Swapping residues in a minibinder against a putative quinol monooxygenase

The target is a putative quinol monooxygenase from Alphaproteobacteria.

Target sequence: MSAIVHVVAVLETKPGTRDAVLAAFADNLPAVLAEKGCLKYVPTVDTETSAAPYGPDTIVVIEEWETQGDLDAHAVAPHMAKFSQRIGDHIIGRRIHVMTQA

Starting binder: NNLPNMSPGGKIFIFETIIDVLERLVKQAEKSDDPDAKEKIKLYKLAIKLLKFLVKQAKKELKKQ

All structures and outcomes here are computed, so stronger or weaker binding means a prediction, never a measurement.

The first trial is G10→S + V21→R, both in the binder's first helix. G10 grazes target S84, Q85, G88 and D89, while V21 rests against target D72. The complex is likely looser than with the starting design, which remains the baseline (the best design so far). No reliable binding arrangement emerges. Both swaps add bulk, so crowding is plausible, but either could be responsible.

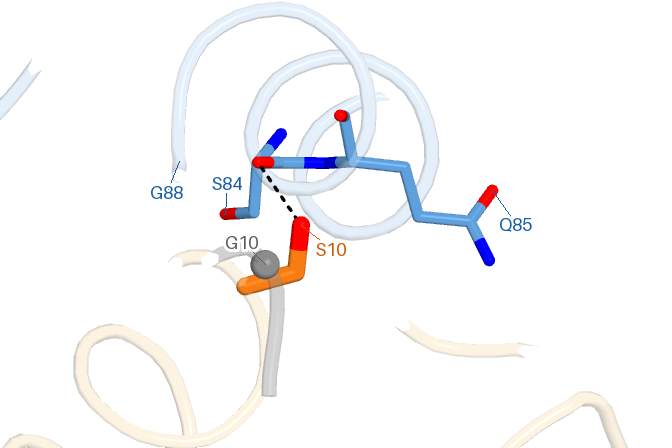
G10→S near target S84, Q85 and G88, with the old side chain gray, the new one orange and target residues blue. Here and below, any dashes link polar atoms that lie close in one sampled model; the text counts only contacts that most of the models share.

Next is D20→N, replacing an acid that forms a salt bridge with target R94. The predicted effect on affinity is neutral, so D20 stays. N20 finds no lasting partner. Binder F13 gains a backbone hydrogen bond to R94 but loses target L11, and binder V21 loses D72. The salt bridge seems dispensable here.

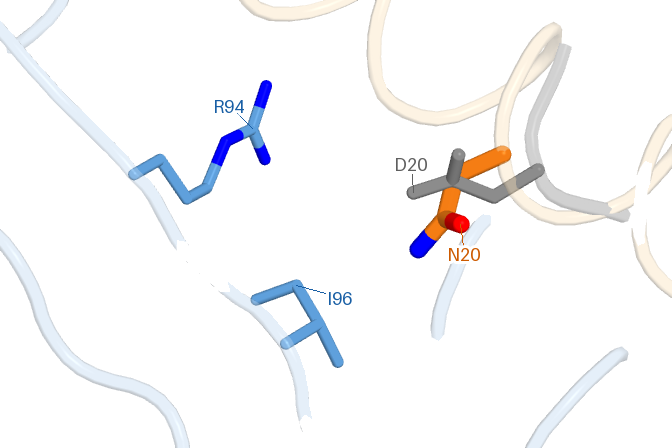
D20→N beside target R94 and I96.

D34→E lengthens a binder loop residue that has no persistent contact with the target. Relative to the baseline, predicted binding is neither stronger nor weaker, and the swap is dropped. E34 also stays clear, as expected for a conservative change away from the interface.

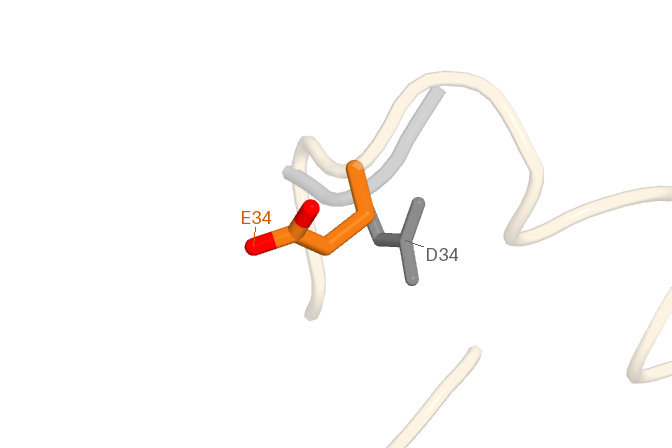
D34→E, with no target residue close enough to draw.

I18→L changes a first-helix residue that brushes target V76. The complex is likely about as tight as before, so I18 stays. Leucine makes the same glancing contact, which suggests that branching matters little here.

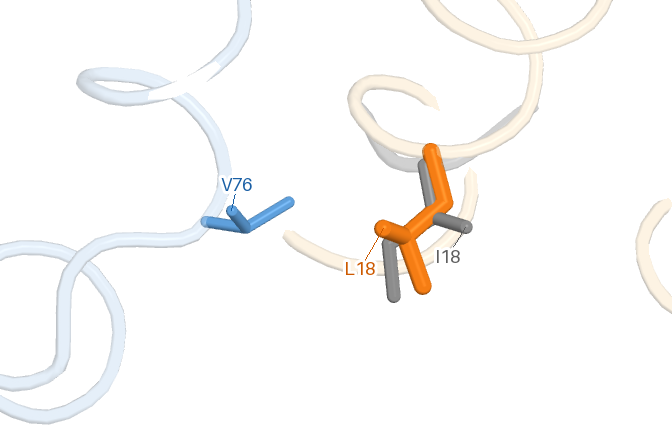
I18→L next to target V76.

P8→A + E16→D alters two first-helix sites: P8 lightly touches target D89, and E16 forms a salt bridge with target R94. The pair is predicted to be affinity-neutral and is set aside. A8 still skims D89, while the shorter D16 hardly reaches R94. This salt bridge also looks expendable.

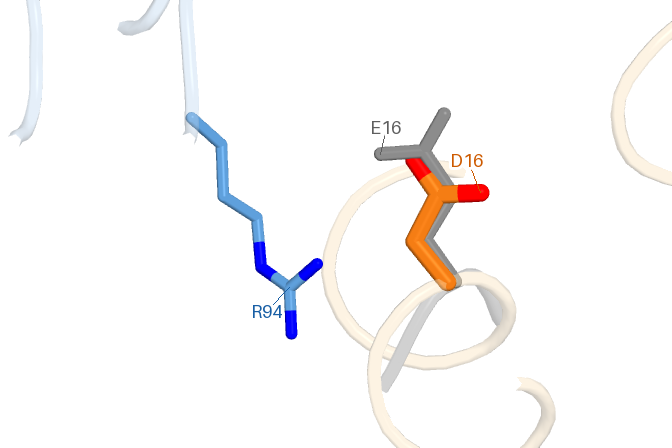
E16→D beside target R94.

I14→L replaces a residue lying against A81 and S84 on a target helix. The modelled interaction is stronger, and this becomes the baseline. L14 keeps A81 but no longer leans on S84, so the contacts don't explain the gain. Leucine branches farther from the backbone and generally suits helices better, which may help.

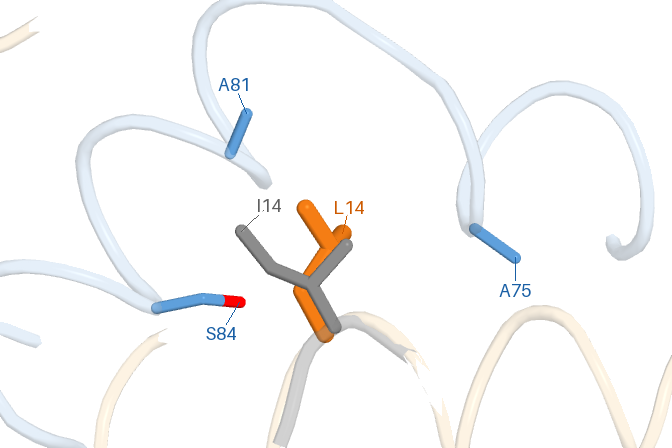
I14→L among target A75, A81 and S84.

R24→Y replaces a first-helix arginine that lies along target Q68 and forms a salt bridge with target D72. The complex is likely much looser, so R24 stays. The binder has no dependable placement now. Tyrosine lacks the charge to pair with D72, and its rigid ring may fit poorly.

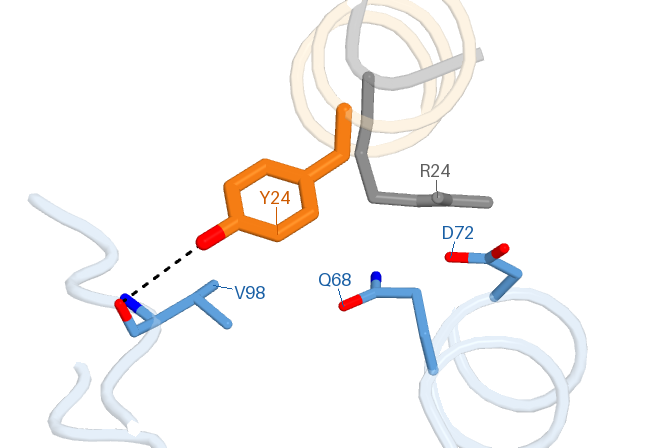
R24→Y near target Q68, D72 and V98.

In G9→T + T17→Y, the outgoing glycine hydrogen-bonds through its backbone to target D89, and the outgoing threonine touches target A75 and hydrogen-bonds to R94. The prediction is a large loss of affinity, and neither swap is kept. No convincing complex forms in the model. Either larger side chain could obstruct the helix's approach.

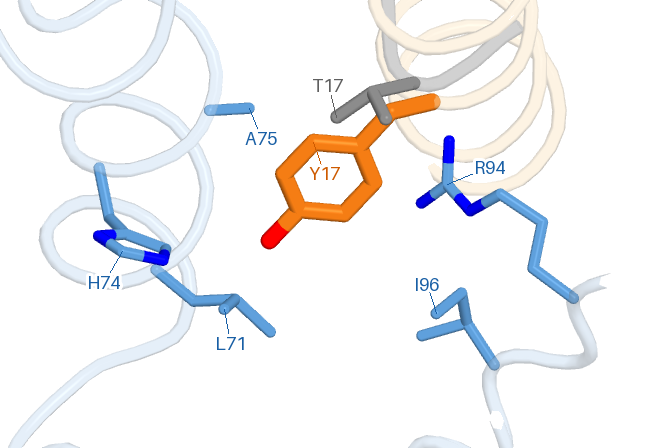
T17→Y among target L71, H74, A75, R94 and I96.

T17→N + L62→M pairs that same threonine, contacting A75 and R94, with a second-helix leucine that makes no regular target contact. Predicted binding is much stronger, and both enter the baseline. N17 keeps the R94 hydrogen bond and releases A75. Binder F13 picks up target F83, while binder R24 slips off Q68. M62 stays out of contact, so N17 is the likelier cause, perhaps by letting the helix reseat, but neither swap is tested alone.

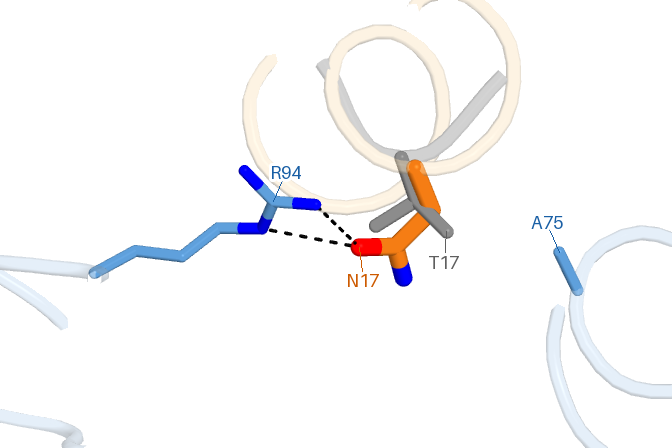
T17→N between target A75 and R94.

Next comes E16→R + V21→A. In the current baseline, E16 rests against target R94 and V21 against target D72. The complex is likely tighter, so both are carried forward. R16 lies along R94 despite their like charges and adds a backbone hydrogen bond to it. A21 still touches D72, binder I18 gains target A75, and binder R24 regains Q68, with a backbone hydrogen bond too. The smaller alanine may let the helix settle closer, though this trial cannot divide the credit.

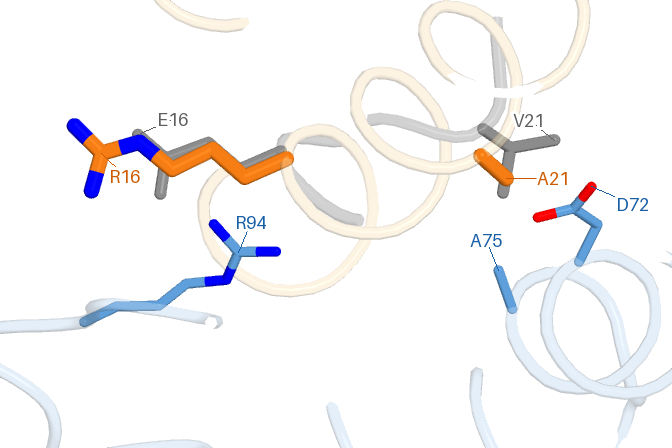
E16→R and V21→A near target D72, A75 and R94.

R24→A trims a residue that now contacts target Q68, L71 and V98, with a backbone hydrogen bond to Q68 and the D72 salt bridge. The swap is predicted to reduce affinity and is discarded. A24 keeps only its packing against Q68, and binder Q28 shifts its hydrogen bond from Q68 to D72. Arginine apparently supplies both charge and nonpolar reach.

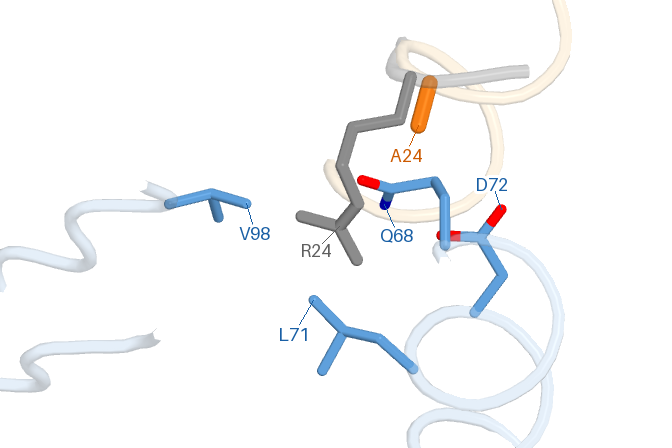
R24→A near target Q68, L71, D72 and V98.

L14→I + A21→K changes the residues touching target A81 and D72, respectively. The computed interaction is far weaker, so the baseline stands. The binder's position becomes uncertain. Restoring isoleucine undoes an earlier gain, and lysine may be too large here, even with an acid nearby.

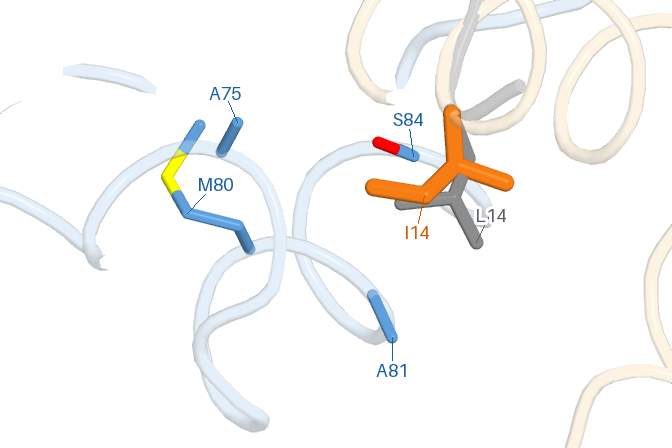
L14→I among target A75, M80, A81 and S84.

M6→A + A21→K combines the same swap opposite target D72 with shortening a loop methionine that rests on target Q85. The complex is likely far looser, and both are dropped. Again there is no trustworthy binding arrangement. Lysine is the common suspect in these two trials, though losing methionine could contribute.

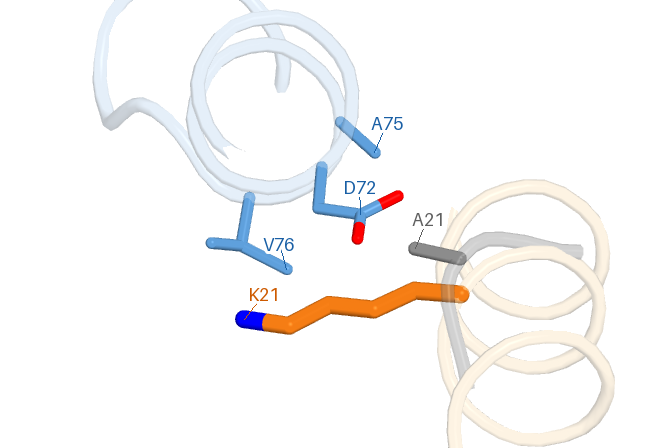
A21→K near target D72, A75 and V76.

L3→F + Q28→E changes a loop leucine with no stable target contact and a first-helix glutamine that hydrogen-bonds to target Q68. Predicted affinity is about unchanged, and neither is adopted. F3 remains unengaged and E28 only grazes Q68, suggesting that this hydrogen bond adds little.

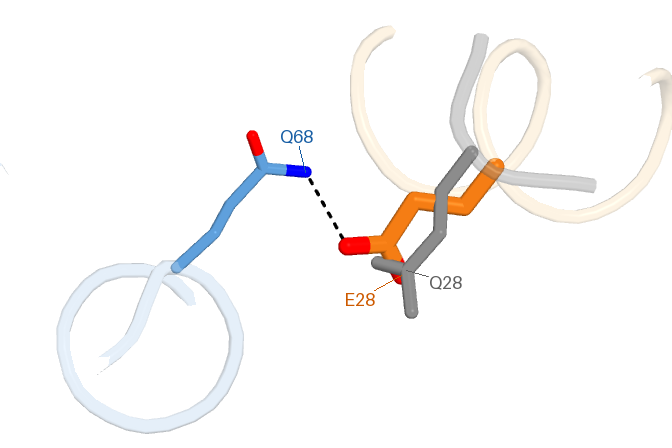
Q28→E beside target Q68.

R24→F replaces the arginine spanning target Q68, L71, D72 and V98. Relative to the baseline, predicted binding is much weaker, so R24 stays. F24 retains only Q68, while binder I18 loses A75 and binder Q28 loses its hydrogen bond. All three replacements remove the charge, but the rings cost more than alanine, suggesting an additional problem of shape.

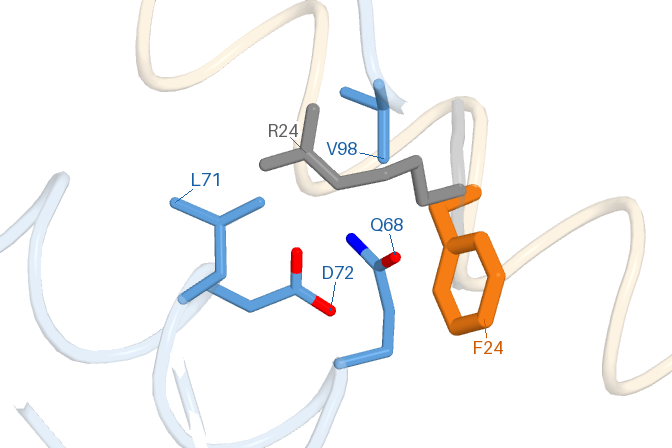
R24→F near target Q68, L71, D72 and V98.

A21→V restores the original residue where alanine touches target D72. The complex is likely looser, so alanine remains. V21 still meets D72 and binder S7 gains a hydrogen bond to target Q85, but binder I18 loses target A75 and V76, and R24 loses its backbone bond to Q68. This isolates a benefit of alanine, and crowding would fit the valine, arginine and lysine results alike.

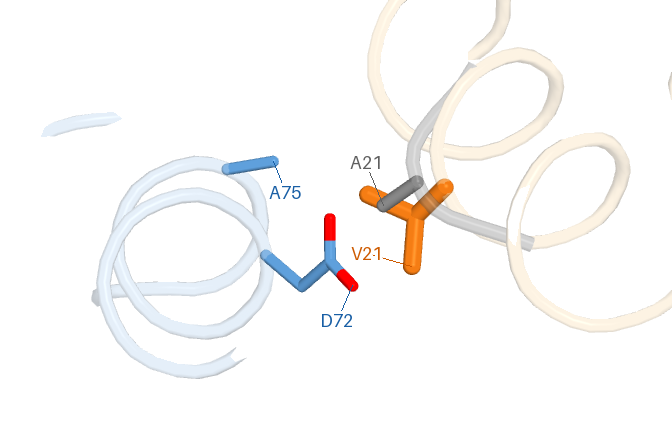
A21→V beside target D72 and A75.

M6→Q + N17→D replaces the methionine against target Q85 and the asparagine hydrogen-bonded to target R94. A large drop in affinity is predicted, and neither is kept. Q6 still contacts Q85 and D17 forms a salt bridge with R94, but binder F13 loses target F83. That nonpolar contact may matter more than the new charge pair, though either swap could be to blame.

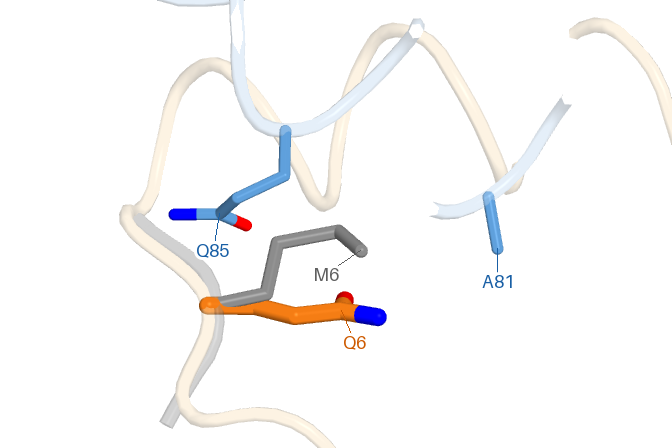
M6→Q near target A81 and Q85.

The best design overall carries I14→L + E16→R + T17→N + V21→A + L62→M. It has a confidently modelled interface and is predicted to bind much more strongly than the start.

Final binder: NNLPNMSPGGKIFLFRNIIDALERLVKQAEKSDDPDAKEKIKLYKLAIKLLKFLVKQAKKEMKKQ

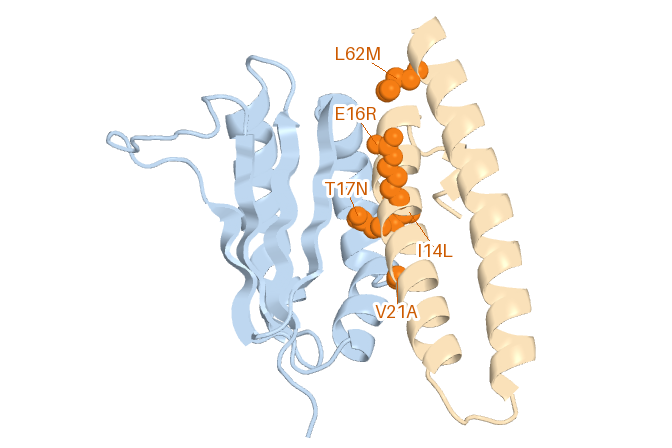
The final complex, with the target pale blue, the binder pale orange and side chains that differ from the start as orange spheres.

The predictions favor a binder whose first helix sits close to the target. Binder F13 fills a largely nonpolar patch formed by target L11, F83, S84, I87, I91 and R94, although it is never swapped to test its importance. Single swaps support leucine at binder position 14 against target A81, a small alanine at 21 against D72, and arginine at 24, pairing with D72 and reaching Q68, L71 and V98.

Around target R94, the favored design has a neutral hydrogen-bonding asparagine at 17 and arginine at 16, both supported only by paired swaps. Extra acid there shows no predicted benefit. The predictions argue against rings or truncation at binder position 24 and bulk at 21. More tentatively, they favor keeping M6, G9 and G10, and avoiding tyrosine or aspartate at 17.